# Mutating a minibinder against a putative oxidoreductase

The binder covers an exposed strand, a neighbouring helix and a loop on a putative oxidoreductase from Enterobacteriaceae. Its third strand pairs with the target strand through backbone hydrogen bonds, while its helix lies along the target helix and reaches the loop.

Target sequence: MTVTHALLPTLIRHWPPGRVLSNIGSIAGQWPYPGSHVYGASKAFVKQFSYNLRCDLLGTGVRVTDLAPGIAETEFTLVRTKGDQAASDKLYRGTTPLSAHDIAEQMFYIATLPAHMNINRVEVMPVRQAWQPFAIDRD

Starting binder, the first reference: QSRALRLFLRLRRRVVDLIRDFLDGRYRDRNRLRVRIRVRDGDDEVPVTVTIIVIDGVIIVIYEFN

Computed backbone of the complex, before any changes:
Amino acid sequence: MTVTHALLPTLIRHWPPGRVLSNIGSIAGQWPYPGSHVYGASKAFVKQFSYNLRCDLLGTGVRVTDLAPGIAETEFTLVRTKGDQAASDKLYRGTTPLSAHDIAEQMFYIATLPAHMNINRVEVMPVRQAWQPFAIDRD
Amino acid sequence: QSRALRLFLRLRRRVVDLIRDFLDGRYRDRNRLRVRIRVRDGDDEVPVTVTIIVIDGVIIVIYEFN
Repeated sequence: MTVTHALLPTLIRHWPPGRVLSNIGSIAGQWPYPGSHVYGASKAFVKQFSYNLRCDLLGTGVRVTDLAPGIAETEFTLVRTKGDQAASDKLYRGTTPLSAHDIAEQMFYIATLPAHMNINRVEVMPVRQAWQPFAIDRD
Repeated sequence: QSRALRLFLRLRRRVVDLIRDFLDGRYRDRNRLRVRIRVRDGDDEVPVTVTIIVIDGVIIVIYEFN
């Protein structure tokens, strides 16, 4: 609840017409994978927080979107690997991940929709990324 | 409208570059950025303020279209 309480008073107090918020989530907030425990939970929080914020801001004209990327090569990915360039390179090897440019383009598109339209959540993944069958532990 | 389209495309370039550069770690402050963008074509101008805040690992981008 800390993020909600820290942001909401500022947003309400300084609410000019035409304000748009884009929260960067992750597909990990919807789709589980090994190792995503705390990270995925935090991104699920961002997803639900973005939805609830829409309810709290009803009547203000403020639009809110949860932008949920798949695999992306950004500085924030490097921070998550604690600056380990080798781990970062391994994560991206042989793929075409989303770039910071790709994410920025989506954020601009969302921000410039007609004022009456709100995209609640966008899931965007590299074309080469998809889901796999359940992992099953067998004898 | 050709003028309106030119302004929109220039705004797009400026805003996209700003956000991309922040996400790529090209700004000293990794947790806050506030930039007022003014895109012009002749006497016409489109002002936009873009604020980026990182709180508890959540990246929030706020656009203010004046």

All structures and binding outcomes here are predictions, with no measurements behind them.

## Mutant 1: A4P/L5M/D24L

This mutant's affinity is estimated to be higher than the reference's. Binder Asp24 only grazes the target, whereas Leu24 packs against target Ala100. Removing a negative charge near target Glu73 and Glu75 may also help. Positions 4 and 5 make no lasting contact, though their contribution cannot be excluded. All three mutations carry forward.

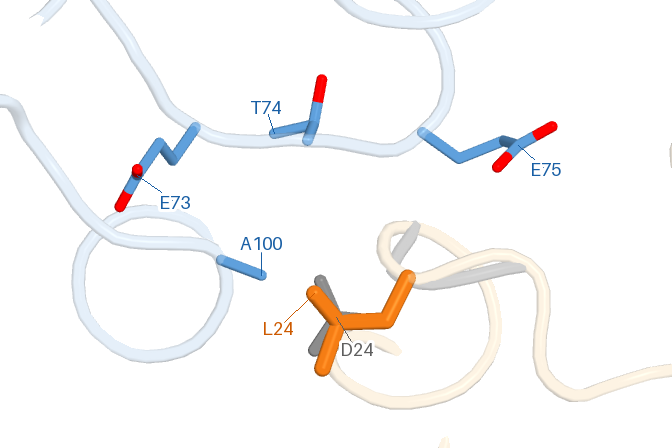
D24L near target Glu73, Glu75 and Ala100, with the old side chain gray, the new orange and target residues blue. Each close-up shows one of several predicted models, with close polar atoms joined by dashes; a bond that most other predictions lack is treated as absent in the text.

## Mutant 2: R12L/I19F/Y63F

These mutations greatly decrease predicted affinity, and no reliable pose emerges. Leucine cannot keep binder Arg12's salt bridge to target Glu105, and binder Phe19 may crowd target Ala104 and Met107. Binder Phe63 lacks the hydroxyl that bonds to the Met107 backbone. Their effects cannot be separated, and the reference stands.

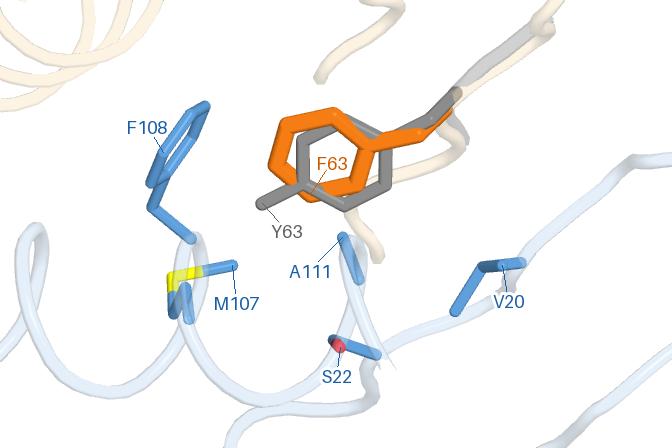
Y63F near target Val20, Met107 and Ala111.

## Mutant 3: V16H/R20Q/D56W

The affinity prediction is a steep decline from the reference. Binder His16 gains hydrogen bonds to target His101 and Glu105 but loses valine's packing on Phe108, possibly a poor exchange. Binder Gln20 keeps arginine's partners, Trp56 makes no lasting contact, and Tyr63 loses its bond to target Met107. Nothing is kept.

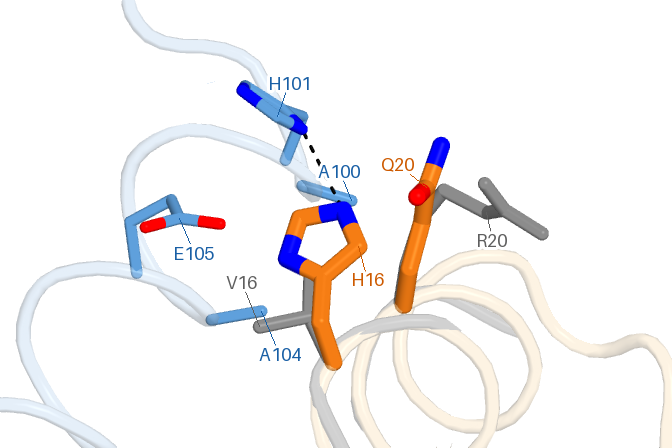
V16H/R20Q near target His101 and Glu105, with the old binder superposed on the new pose.

## Mutant 4: L11P/I19V/Y63M

With these mutations in place, affinity is expected to be much lower. Binder Pro11 loses target Phe108, as does binder Phe8, perhaps because proline distorts the helix. The shorter Val19 no longer reaches target Met107. Binder Met63 packs on target Met107, Phe108 and Ala111, but the set is dropped.

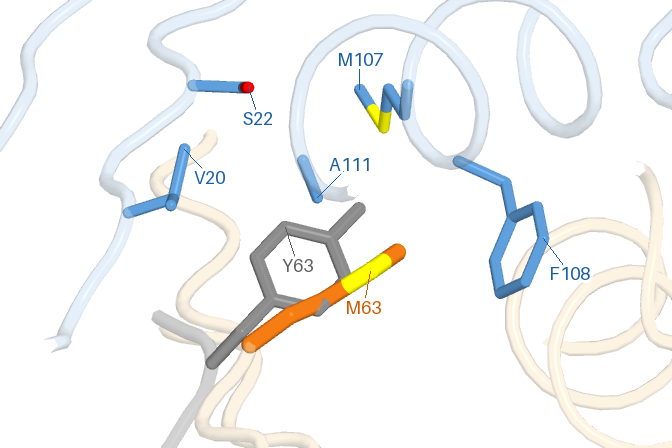
Y63M near target Met107, Phe108 and Ala111.

## Mutant 5: L23F/I60F/V61N

When modelled, this set strongly destabilizes the complex. Binder Phe23 trades target Ala100 for Met107, and binder Phe60 broadens its packing. Binder Asn61 retains strand pairing but puts a polar amide against target Met107, a plausible cost. Binder Tyr63 also loses its side-chain hydrogen bond. The reference stays.

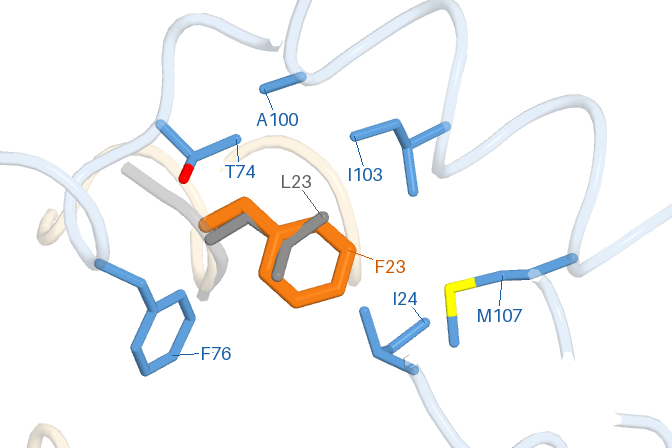
L23F near target Phe76, Ala100 and Met107.

## Mutant 6: Y63L

Against the reference, this mutant is predicted to bind tighter. Binder Leu63 keeps the backbone bond to target Val20 and the packing on Ala111, while giving up tyrosine's Val20 packing and Met107 hydrogen bond. That bond is therefore dispensable here. No new contact explains the gain; leucine may simply fit more easily. Y63L carries forward.

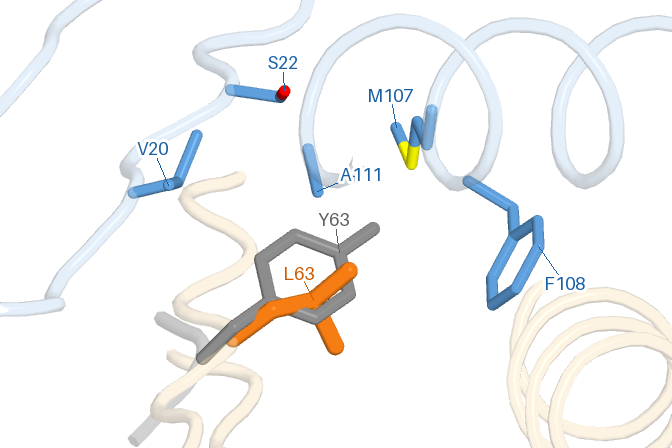
Y63L near target Val20, Met107 and Ala111.

## Mutant 7: V15A/I19L/I59Y

Affinity is estimated to be far below the reference's. Binder Ala15 and Leu19 keep their predecessors' partners, but Tyr59 loses target Phe76, as does binder Leu23. Binder Leu63 also loses its backbone bond to target Val20. The bulky tyrosine may disturb the hydrophobic cluster around Phe76. The set is discarded.

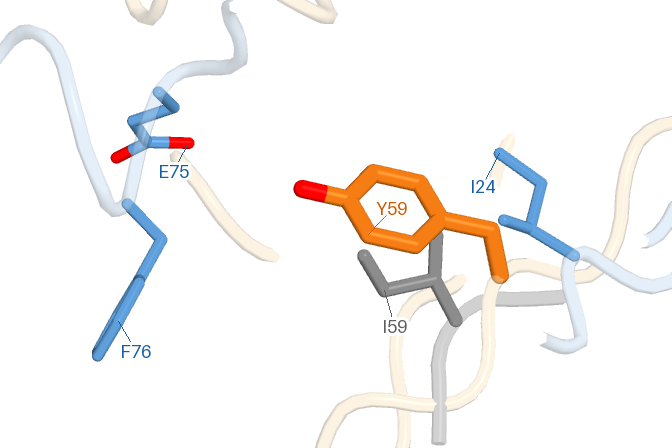
I59Y near target Ile24, Glu75 and Phe76.

## Mutant 8: V16Y/I55M/I60M

This combination sharply reduces computed affinity and leaves the binder's placement uncertain. Binder Val16 sits against target Ala104, Glu105 and Phe108, where tyrosine may be too large. The flexible methionines replace a peripheral isoleucine at 55 and one at 60 that contacts target Leu7 and Leu21. None is retained.

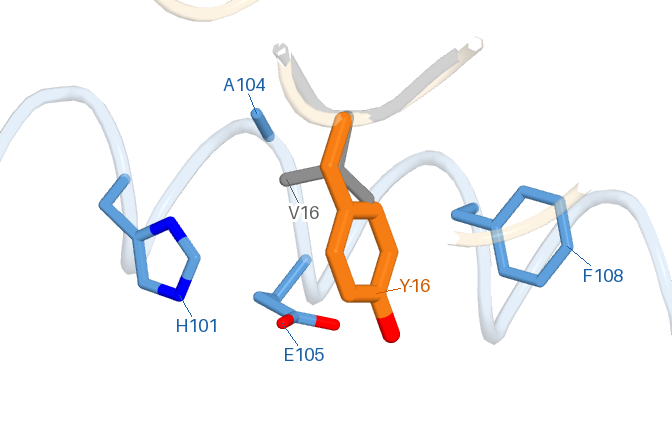
V16Y near target Ala104, Glu105 and Phe108, superposed on the earlier pose.

## Mutant 9: F8L/I19L/L23H

The prediction is a large fall in affinity, without a dependable pose. Binder Phe8 normally covers target Phe108 and Thr112, and binder Leu23 meets target Phe76 and Ile103. Shrinking one and making the other polar could loosen both ends of the helix, with I19L reshaping its middle. The reference holds.

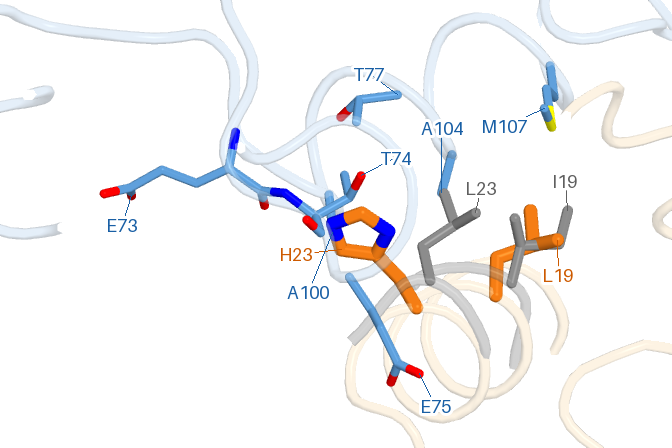
L23H/I19L near target Glu75, Ala104 and Met107, superposed on the earlier pose.

## Mutant 10: V15W/I53Y/D56F

Once these aromatics are in, expected affinity is much lower. Binder Trp15 keeps target Phe108 and adds Met107, binder Tyr53 brushes target Thr10, and binder Phe56 packs on target Val3. However, binder Phe65 loses target Ala111. The contacts do not readily explain so large a drop. Nothing carries forward.

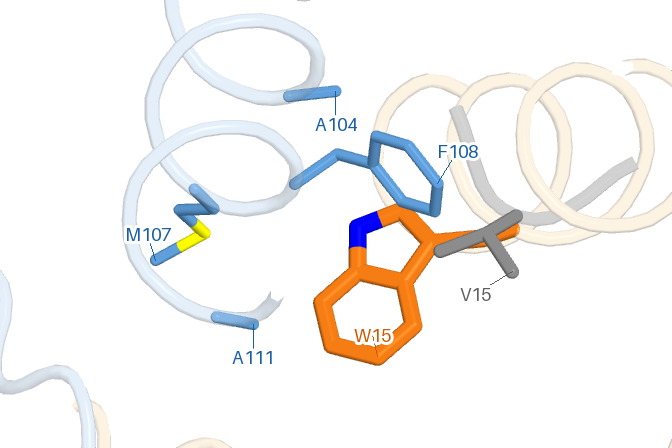
V15W near target Met107 and Phe108.

## Mutant 11: R20M/V61R/N66I

The modelled complex is greatly destabilized. The binder shifts, and its Arg61 loses valine's backbone bond to target Ser22 and packing on Met107. Binder Ile59 also unpairs from target Ile24. Binder Met20 keeps arginine's contacts and position 66 stays unengaged, suggesting that charge and bulk at 61 disrupt the strand. The set is dropped.

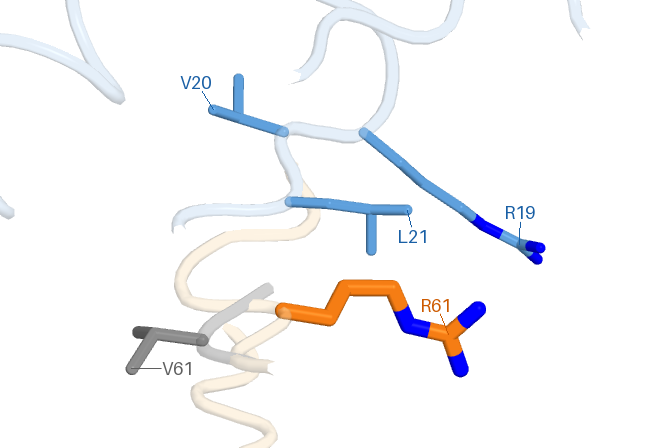
V61R near target Arg19, Val20 and Leu21, with the old binder superposed on the new pose.

## Mutant 12: V15S/R30K/E64Q

This mutant is predicted to bind much more weakly than the reference. Binder Lys30 loses the salt bridge to target Glu75, and binder Gln64 replaces the bridge to target Arg19 with a hydrogen bond. Binder Ser15 offers a polar hydroxyl to target Phe108. Each could contribute, and none is kept.

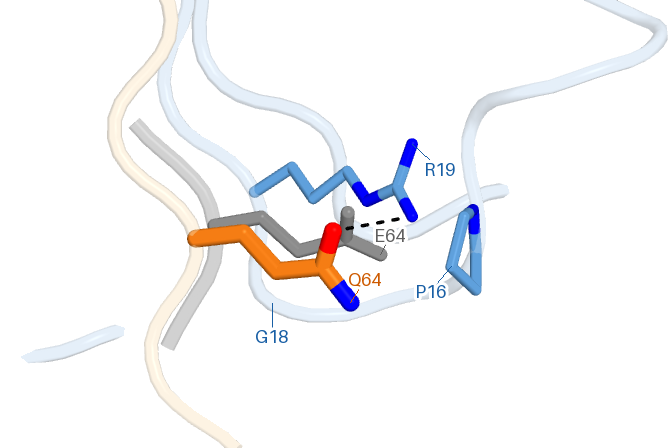
E64Q near target Pro16, Gly18 and Arg19.

## Mutant 13: V58I/I59V/E64D

Estimated affinity is higher than the reference's. Binder Ile58 keeps target Val46 and exchanges Val3 for Phe45. Binder Val59 preserves strand pairing and packing on target Ile24 and Phe76. Binder Asp64 leaves target Pro16 and packs on Arg19, retaining the salt bridge. These conservative changes may refine the fit together, and all carry forward.

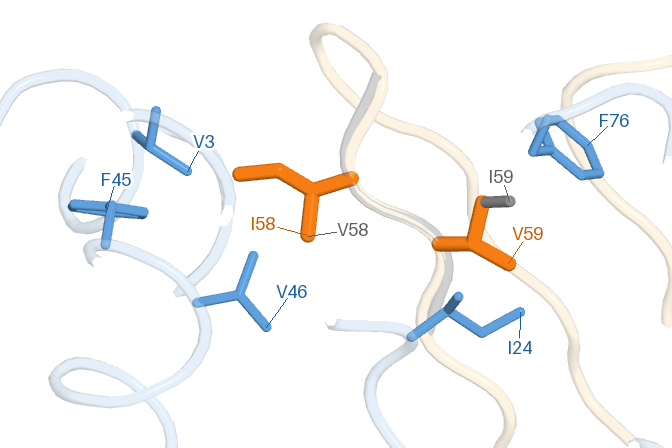
V58I/I59V near target Ile24, Phe45, Val46 and Phe76.

## Mutant 14: I19V/D64S/F65L

These mutations decrease predicted affinity. Binder Val19 loses target Met107, binder Ser64 cannot form a salt bridge with target Arg19, and binder Leu65 gives up phenylalanine's packing on target Ala111 and Thr112. Each smaller side chain surrenders an interaction, which likely adds up. The reference stays.

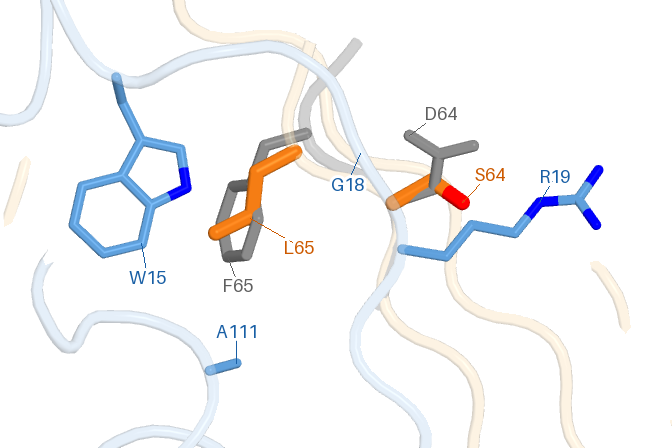
D64S/F65L near target Arg19 and Ala111, with the old binder superposed on the new pose.

## Mutant 15: L11Y/R12W/V15E

The computed result is a severe decline in affinity, with no trustworthy pose. All three original side chains pack on target Phe108. The mutations add bulk and charge around that ring and remove the arginine that pairs with target Glu105, probably spoiling the patch. They are discarded.

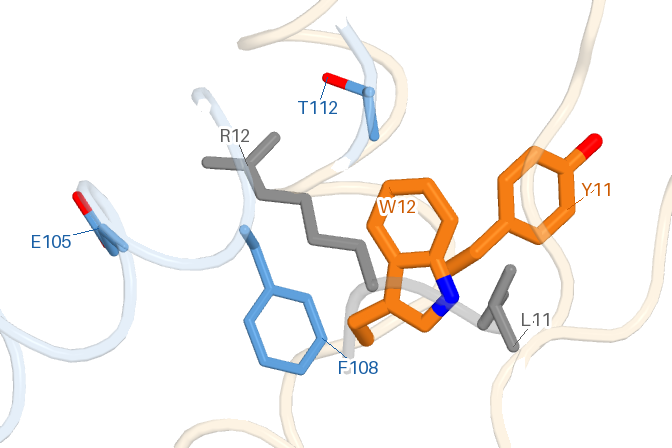
L11Y/R12W near target Glu105, Phe108 and Thr112.

## Mutant 16: F22H/L24A/D64E

With these substitutions, affinity is expected to be lower. Binder His22 still meets target Phe76, though with a more polar ring, and binder Ala24 only skims target Ala100. Binder Glu64 keeps the bridge to target Arg19, so weaker hydrophobic packing is a plausible cause. The reference is unchanged.

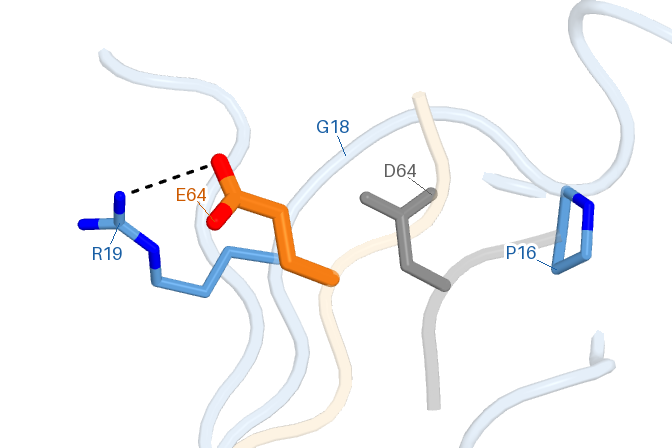
D64E near target Pro16, Gly18 and Arg19.

## Final design: A4P/L5M/D24L/V58I/I59V/Y63L/E64D

Mutant 13 is the best overall, with a confidently modelled interface and predicted binding far better than the starting design's.

Final sequence: QSRPMRLFLRLRRRVVDLIRDFLLGRYRDRNRLRVRIRVRDGDDEVPVTVTIIVIDGIVIVILDFN

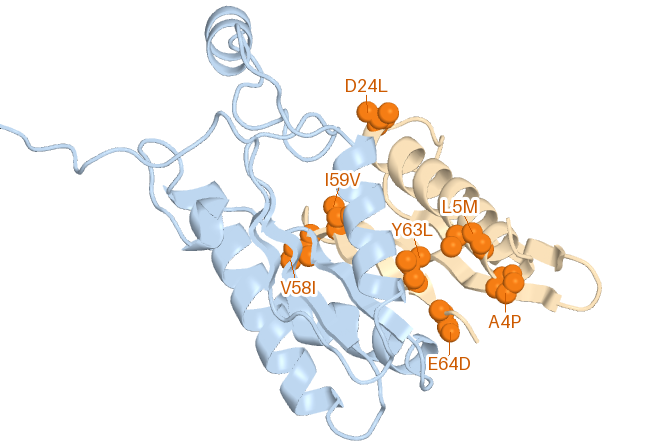
The final complex, with the target pale blue, the binder pale orange and mutated side chains as orange spheres.

## What this target wants

Along the binder helix, the predictions favor Phe8, Leu11, Val15 and Val16 around target Phe108, with binder Ile19 reaching target Met107. Binder Phe22 and Leu23 supply nonpolar cover for target Phe76, as does binder Leu24 for target Ala100.

Along the binder strand, they favor intact backbone pairing and aliphatic side chains at 59, 61 and 63, flanked by Ile58 and Phe65. Binder Arg12, Arg30 and Asp64 complement target Glu105, Glu75 and Arg19, respectively.

They disfavor proline mid-helix, polar residues at binder positions 15 and 61, bulky rings at 15, 16 and 59, and lost salt bridges. These warnings are inferred from combined mutations, since only Y63L is tested alone. Overall, matching shape and chemistry appears to matter more than adding contacts.